A lone cysteine sits in a loop of the SUF system Fe-S cluster assembly protein from Gammaproteobacteria. That loop, the helix after it and a neighbouring strand form the site considered here, and the binder is an antibody Fv.

Target sequence: MSRLVEVVKSLLPGQGKRRAPSRDQLIEALRTVHDPEIPVNIYDLGLIYRLEVDDQGRVEIDMTLTAPACPVAGTLPHEVGRVIDAVPGVEDAVIHLVWSPPWSKERMSEEAQMKLGLL

Starting design: VH: EVQLVQSGAEVKKPGESLKISCKGSGYTFTDHGIGWVRQMPGKGLEWMGVIYPGDSETRYSPSFQGQVTISADKSISTAYLQWSSLKASDTAMYYCARLSGRPGVYRYDNSLDVWGKGTTVTVSS VL: QSVLTQPPSASGTPGQRVTISCSGSSSNIGYDAVYWYQQLPGTAPKLFIYRNRKRPSGVPDRFSGSKSGTSASLAISGLRSEDEADYYCAAWDFSTENAVFGTGTKVTVL

Predicted structure:
């Protein structure tokens, strides 16, 4: 019996615990957040360096910005946290703003680079 | 145990200067902001501003900009609130509190998770 | 300065449910998480609810929070005499980059 099955059994009947979100649900949420200067969502822009979620719904994200002097340095990570917290099954979300390695255009998805005419 | 220890009560006259303190312990002082909150007698809580001791960045509520100075000395894990010239209307309880959010770490949580016991300031002639 | 609006008082008898409203704007509650603080007479405030509905360790589960649009609510079920206190909502206001508190609600246990 897996540990997940034991947890589910302890919550039945009439007691439902939300399932932890899938990685794909978190990615779709991140795709709703856009950079104010580059018309690409932050996930496809390559601003997300690490995305982890555990079976308790605790999410950890390492993200960066396109430049250290970006005027949204205080607001974009906060918006990420708000969007992730709204995903069903998220218990907690921690967003780390990191500057190493520095972001570059090569971190964008190939599709995004093609749309912007960089390939 | 995370604690904020505030300096003792103050009785002052109008026109005098004052600097009150808030010492943090049980955590890395430079990892968190310290906010200041005023509570006038019989009134609610008012946000005054915040300092992030790691880089000394300060942010004042518009109502308190130019009225007080918020500072910190990270070598002794202490934040300060000071007046250059007290008024009778400065009579209040002053709390310091720690912000749960860290510089460079965002949790969608900017709560005041640890509070000092407060410093009573009485300004009267 | 912006303030979040709360009713000045609320009351109930032991065992009842009491709710406290908190009204803000798109720049605070409509943008950010809501927090609730309990202040017992003569003491410092204590965090009771964060991220709209989460309770810190040690806060009874009879306290619950919710948020909708630019408004929030704190509910106290199974009201007890020790719940008699002032309750403040709070949020971060992105337009000023500062916290904003509610006007406070005195809860009385009859």
């Amino acid at each position: 019996m897996s540990r997940l099955v034991e947890v589910v059994k302890s919550l039945l009947p009439g007691q439902g615990k939300r399932r932890a979100p899938s990685r794909d649900q978190l990615i779709e949420a991140l795709r709703t957040v856009h950079d104010p200067e580059i018309p690409v969502n932050i996930y496809d822009l390559g601003l997300i360096y690490r995305l982890e979620v555990d079976d308790q719904g605790r999410v950890e994200i390492d993200m960066t910005l396109t430049a250290p002097a970006c005027p949204v340095a205080g607001t974009l990570p906060h918006e990420v946290g708000r969007v992730i917290d709204a995903v069903p099954g998220v218990e907690d979300a921690v967003i780390h703003l990191v500057w190493s390695p520095p972001w570059s255009k090569e971190r964008m998805s190939e599709e995004a680079q093609m749309k912007l005419g960089l390939l | 145990e995370v604690q904020l220890v505030q300096s003792g009560a103050e009785v002052k006259k109008p026109g005098e200067s004052l600097k009150i303190s808030c010492k943090g312990s049980g955590y890395t002082f430079t990892d968190h902001g310290i906010g200041w909150v005023r509570q006038m007698p019989g009134k609610g809580l008012e946000w005054m501003g915040v300092i992030y001791p790691g880089d000394s960045e300060t942010r004042y509520s518009p109502s308190f900009q130019g009225q007080v100075t918020i500072s910190a000395d990270k070598s002794i894990s202490t934040a300060y609130l000071q007046w250059s010239s007290l008024k009778a209307s400065d009579t209040a309880m002053y709390y310091c509190a720690r912000l749960s959010g860290r510089p460079g770490v965002y949790r969608y949580d900017n709560s005041l998770d640890v509070w000092g016991k407060g410093t009573t300031v009485t300004v009267s002639s | 300065q912006s303030v979040l609006t709360q009713p000045p008082s609320a009351s109930g008898t032991p065992g009842q449910r009491v709710t406290i409203s908190c009204s803000g704007s798109s720049s605070n509650i409509g943008y950010d998480a809501v927090y609730w603080y309990q202040q017992l007479p003569g003491t410092a405030p204590k965090l009771f609810i964060y991220r709209n509905r989460k309770r810190p360790s040690g806060v009874p589960d009879r306290f619950s929070g919710s948020k909708s649009g630019t408004s929030a609510s704190l509910a106290i079920s199974g009201l007890r005499s020790e719940d008699e206190a002032d309750y403040y909502c709070a949020a971060w206001d992105f337009s000023t980059e500062n916290a904003v508190f509610g006007t406070g609600t005195k809860v009385t246990v009859l």

All structures and changes in binding are computed, and none has been checked by experiment. Binder residues carry H: or L: for the heavy or light chain, and target residues have no prefix. Numbering is sequential along each chain and follows no antibody scheme. Each mutant is compared with the reference, the best design so far.

The first mutant carries L:R51H in CDR-L2. The starting design has no reliable placement on the target, so the arginine's partners are unknown. As a result of the edit, predicted affinity falls, and the arginine stays. The mutant cannot be placed reliably either, so contacts offer no explanation.

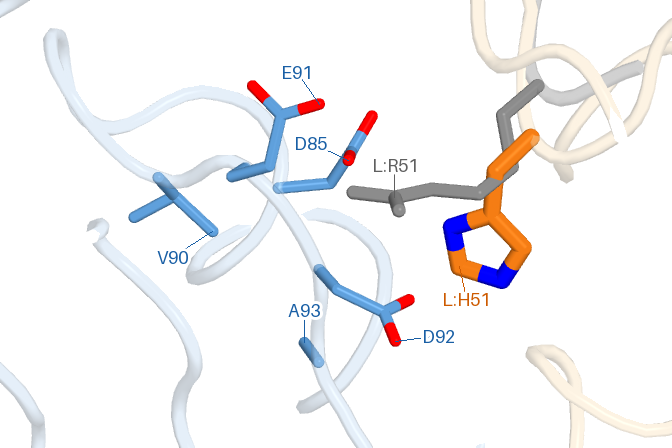
L:R51H is shown with the old side chain in gray, the new one in orange, and target residues Asp85, Val90, Glu91, Asp92 and Ala93 in blue. Throughout, dashed lines are the polar contacts of just the one model drawn; only those that persist from model to model count as bonds in the text.

L:E97G removes a glutamate side chain from CDR-L3, again with unknown partners. Relative to the reference, predicted binding improves, and the edit is kept. The antibody now settles into a defined position, although L:Gly97 makes no lasting contact with the target. The benefit may be indirect, arising from lost charge or a more flexible loop.

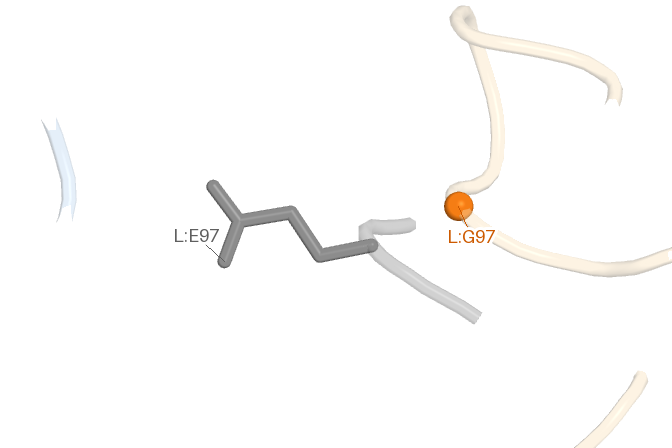
L:E97G is shown with no target residue near enough to draw.

H:D55Y replaces a CDR-H2 aspartate that has no consistent partner. The edit is predicted to enhance affinity and joins the reference. H:Tyr55 lies against Cys70, Pro71 and Val72, while H:Tyr52, H:Glu57 and H:Pro103 also gather around Val72. Elsewhere, L:Arg51 stops pressing on Asp85 and Asp92, and L:Lys54 loses a hydrogen bond to the Glu91 backbone. The nonpolar cysteine loop probably suits a ring better than a carboxylate, which is costly to strip of water.

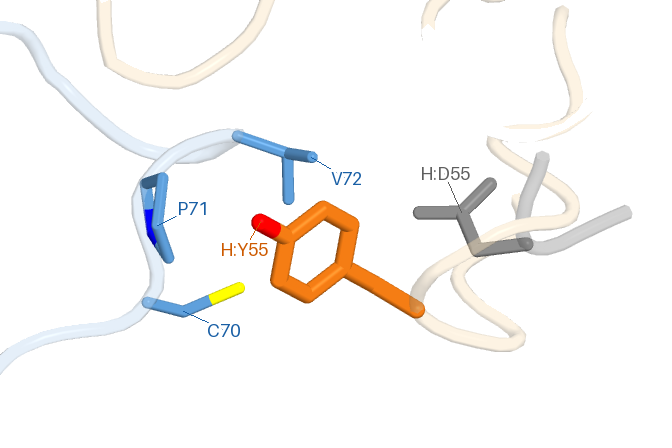
H:D55Y is shown beside Cys70, Pro71 and Val72.

H:D109Y makes the same exchange in CDR-H3, at another aspartate without a stable contact. As a result, computed affinity rises sharply, and this mutant becomes the reference. H:Tyr109 only grazes Asp92, but L:Tyr31 gains a hydrogen bond to Glu79, and L:Arg51 gains one to the Val90 backbone. L:Arg51 gives up a salt bridge with Asp92, and L:Asp32 no longer rests on His78. The ring's own contact seems too slight to explain the gain, which may come from removing a negative charge near Asp92 and resettling the light chain.

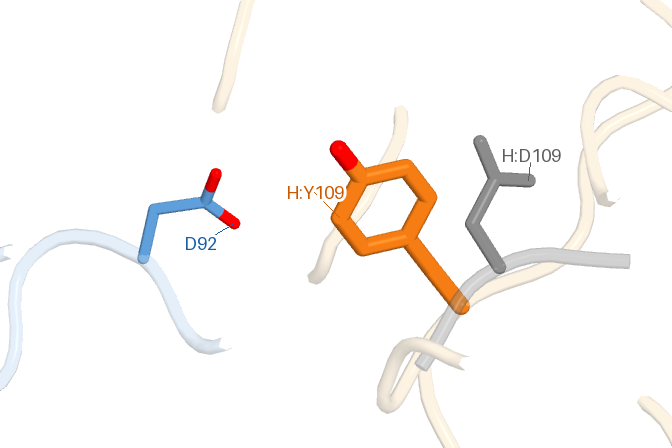
H:D109Y is shown beside Asp92.

H:E57T shortens a CDR-H2 residue that leans on Cys70 and Val72. Relative to the reference, predicted binding is essentially unchanged, and the glutamate stays. The threonine reaches only Val72, which suggests that neither the charge nor the Cys70 contact matters much at this position.

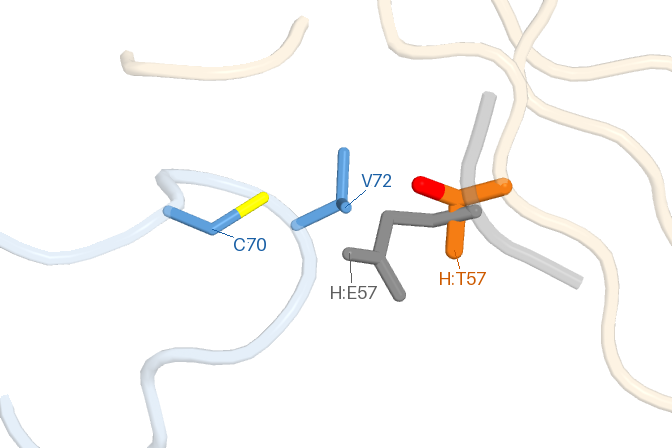
H:E57T is shown with Cys70 and Val72.

H:Y55Q puts an amide in place of the ring that covers Cys70, Pro71 and Val72. The edit is modelled as strongly affinity-reducing and is dropped. The glutamine finds no lasting partner, and L:Arg51 loses its bond to the Val90 backbone. Like the original aspartate, it is probably too polar for this patch.

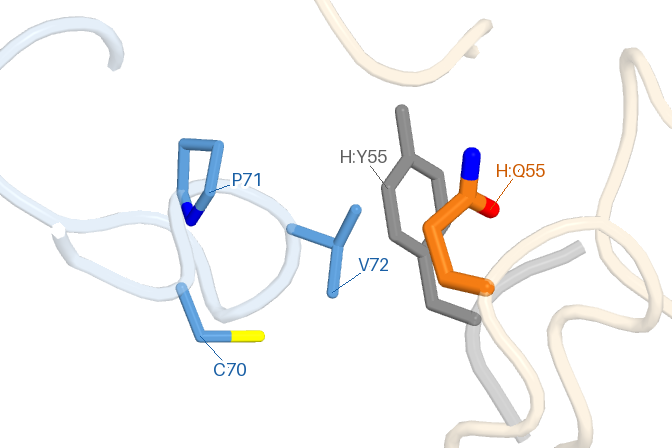
H:Y55Q is shown with Cys70, Pro71 and Val72.

H:P103I changes a CDR-H3 proline that touches Val72. As a result, the design gains predicted affinity, and the edit is carried forward. The isoleucine meets both Pro71 and Val72, so its branched hydrocarbon likely buries more of the nonpolar loop.

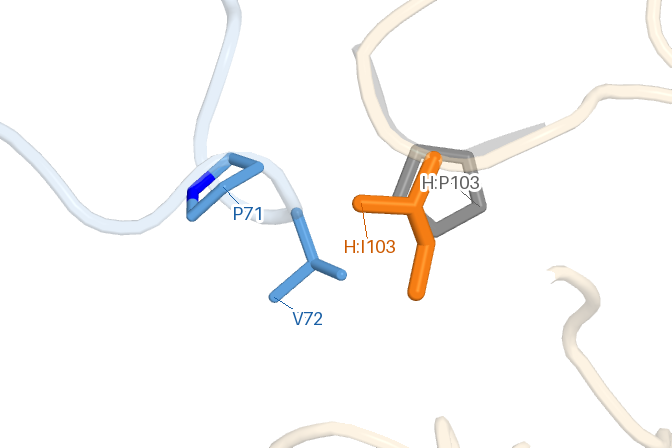
H:P103I is shown next to Pro71 and Val72.

H:R107F replaces the CDR-H3 arginine that forms a salt bridge with Asp92. Relative to the reference, computed binding deteriorates greatly, and the arginine is retained. The phenylalanine rests on Val94 instead. L:Arg51 picks up a salt bridge with Asp92 but releases the Val90 backbone, and H:Ile103 parts from Val72. These new contacts apparently cannot make up for the original charge pair.

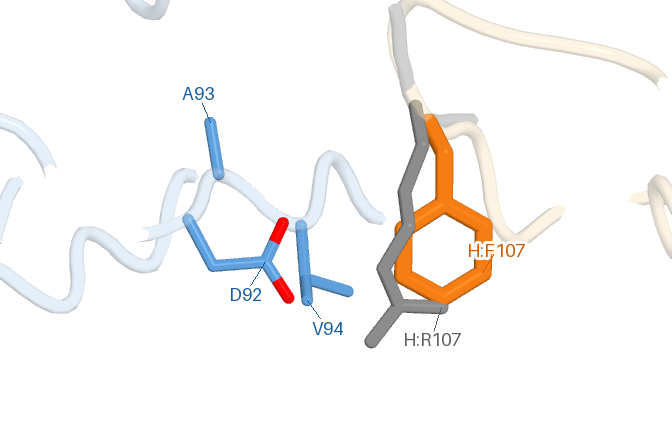
H:R107F is shown with Asp92, Ala93 and Val94.

H:G104D adds a side chain to a CDR-H3 glycine whose backbone hydrogen-bonds to that of Leu97. The edit is predicted to be about neutral and is not adopted. The aspartate preserves the bond and also lies against Leu97, while H:Tyr106 reaches His78. However, H:Ile103 loses Val72, and L:Tyr31 loses a hydrogen bond to Arg82. The gains and losses may simply cancel.

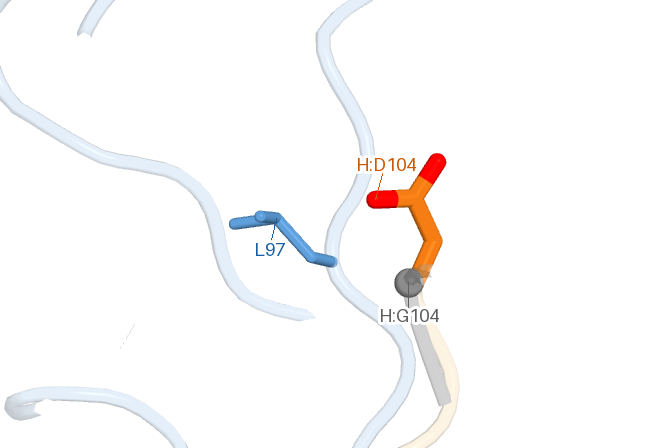
H:G104D is shown beside Leu97.

H:Y55I substitutes an aliphatic side chain for the tyrosine, which in the current reference touches Pro71 and Val72. As a result, predicted affinity is neither appreciably gained nor lost, and the tyrosine stays. The isoleucine covers the same residues, and H:Tyr106 gains contact with His78. Set beside aspartate and glutamine, this suggests that the position needs nonpolar bulk, whether aromatic or not.

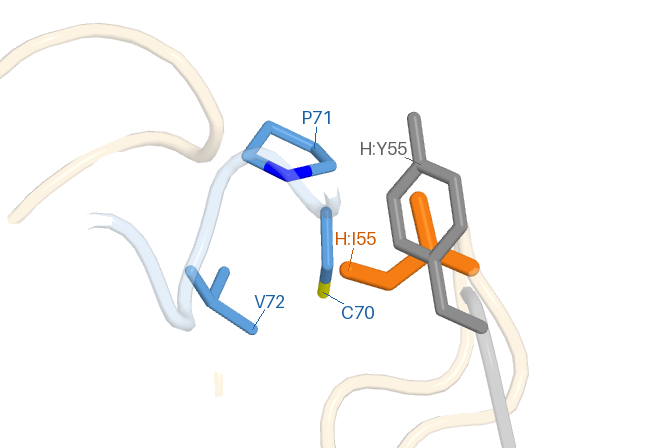
H:Y55I is shown with Cys70, Pro71 and Val72.

H:R107E reverses the charge of the arginine paired with Asp92. Relative to the reference, modelled binding weakens severely, and the edit is discarded. The glutamate lies against Val94, and the hydrogen bonds from L:Tyr31 to Glu79 and from L:Arg51 to Val90 disappear. Repulsion may contribute, but uncharged phenylalanine is also costly, so the missing salt bridge is the likely common cause.

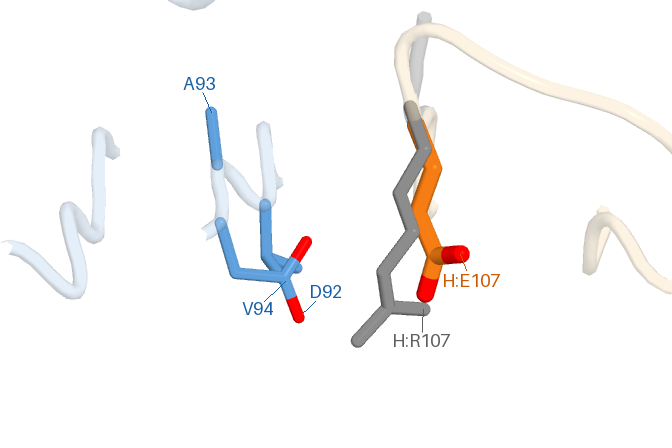
H:R107E is shown near Asp92, Ala93 and Val94.

L:Y31F removes the hydroxyl from a CDR-L1 tyrosine that hydrogen-bonds to Glu79 and Arg82 and also lies against Arg82. The edit is predicted to reduce affinity and is set aside. The ring still meets Arg82, but the hydrogen bonds are gone. Because the side chains differ only in the hydroxyl, those bonds probably account for the loss.

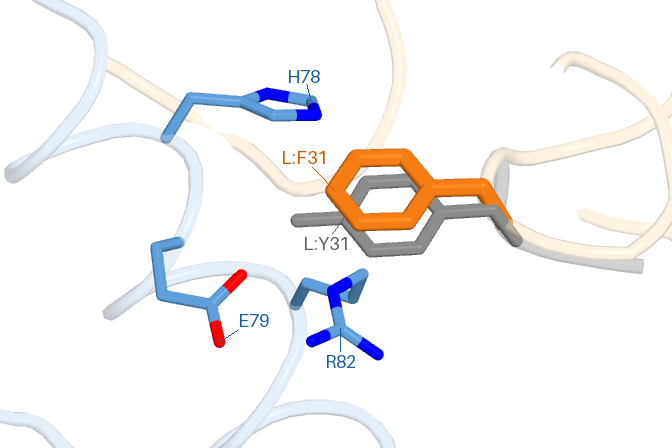
L:Y31F is shown with His78, Glu79 and Arg82.

L:R51Y alters the CDR-L2 arginine, which now forms a salt bridge with Asp85 and hydrogen bonds to the backbone of Val90 and Glu91. As a result, much of the predicted affinity is lost, and the reference stands. The tyrosine presses on Asp85 and hydrogen-bonds to it, but makes no bonds to the backbone. The cause could be either the missing interactions or the awkward fit of a rigid ring.

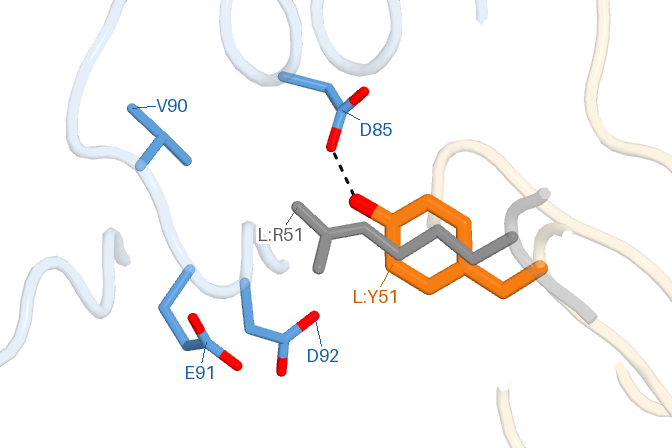
L:R51Y is shown with Asp85, Val90, Glu91 and Asp92.

L:Y31W places a larger ring where tyrosine bonds to Glu79 and Arg82. Relative to the reference, computed binding deteriorates markedly, and the tyrosine is retained. The tryptophan touches Arg82 without making either hydrogen bond, and H:Ile103 slips off Val72. Its bulk may add a steric penalty to the loss seen with phenylalanine.

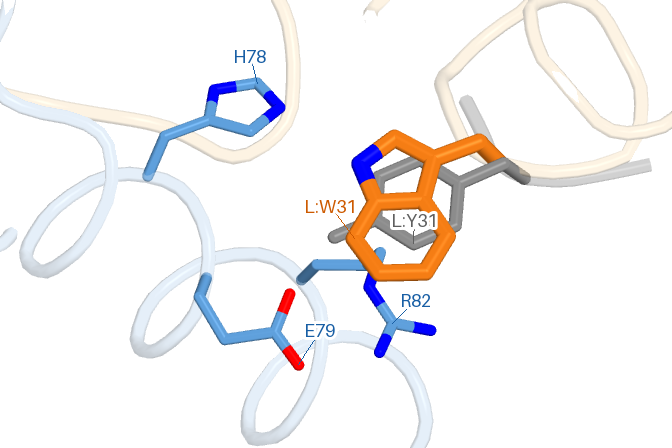
L:Y31W is shown beside His78, Glu79 and Arg82.

H:Y109H puts a smaller, more polar ring in place of the tyrosine that brushes Asp92. The edit is modelled as affinity-reducing and is not kept. The histidine has no persistent contact with the target. Tyrosine may support the shape of CDR-H3 better than histidine or aspartate does, though the contacts alone do not explain the preference.

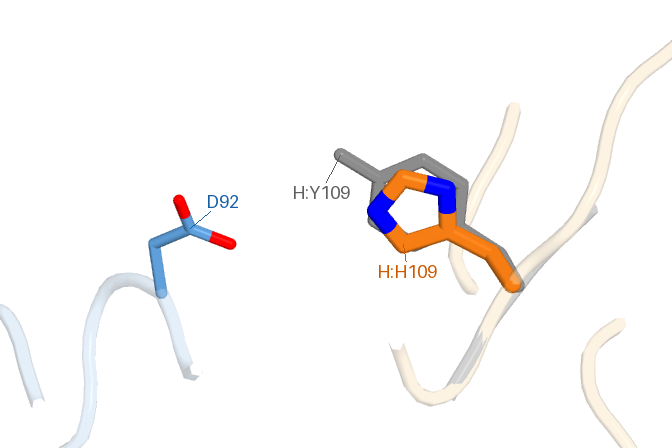
H:Y109H is shown near Asp92.

L:R51S trims the arginine that engages Asp85 and the backbone of Val90 and Glu91. With this edit, predicted affinity stays about level, and the reference is unchanged. The serine scarcely reaches Asp85, L:Lys54 trades its salt bridge with Glu91 for a bond to that residue's backbone, and H:Ile103 loses Val72. The arginine's bonds therefore seem dispensable. Poor accommodation of a ring better explains the tyrosine result, and perhaps the histidine result too, although that mutant had no reliable placement.

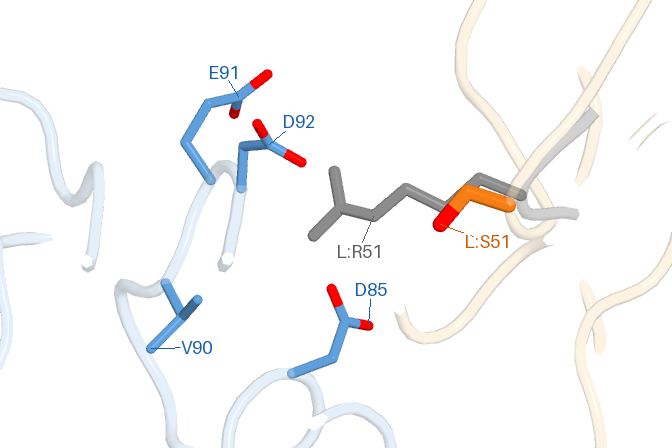
L:R51S is shown near Asp85, Val90, Glu91 and Asp92.

The best design overall combines L:E97G, H:D55Y, H:D109Y and H:P103I. It has a well-defined modelled interface and is predicted to bind far better than the starting design.

Final design: VH: EVQLVQSGAEVKKPGESLKISCKGSGYTFTDHGIGWVRQMPGKGLEWMGVIYPGYSETRYSPSFQGQVTISADKSISTAYLQWSSLKASDTAMYYCARLSGRIGVYRYYNSLDVWGKGTTVTVSS VL: QSVLTQPPSASGTPGQRVTISCSGSSSNIGYDAVYWYQQLPGTAPKLFIYRNRKRPSGVPDRFSGSKSGTSASLAISGLRSEDEADYYCAAWDFSTGNAVFGTGTKVTVL

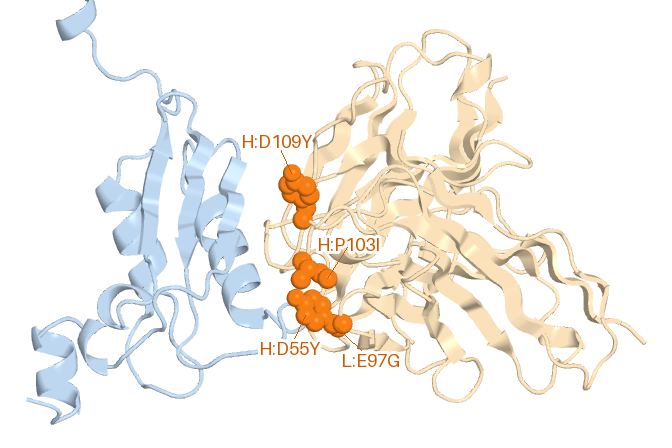
The whole final complex is shown with the target in pale blue, the binder in pale orange, and the side chains that differ from the start as orange spheres.

Against this target, the predictions favor nonpolar bulk over Pro71 and Val72, supplied by tyrosine or isoleucine at H:55 and isoleucine at H:103, with H:Tyr52 alongside. On the strand, they favor H:Arg107 paired with Asp92. The model also joins the backbones of H:Gly104 and H:Tyr106 to Leu97 and Ile95 respectively, although no mutant isolates the worth of those bonds. On the helix, L:31 is best filled by tyrosine, whose hydroxyl reaches Glu79 and Arg82. Tyrosine at H:109 and glycine at L:97 are preferred despite little or no direct contact, while threonine at H:57, aspartate at H:104 and serine at L:51 are tolerated. The predictions disfavor aspartate or glutamine at H:55, aspartate or histidine at H:109, loss of the positive charge at H:107, loss of the hydroxyl at L:31, and a ring at L:51.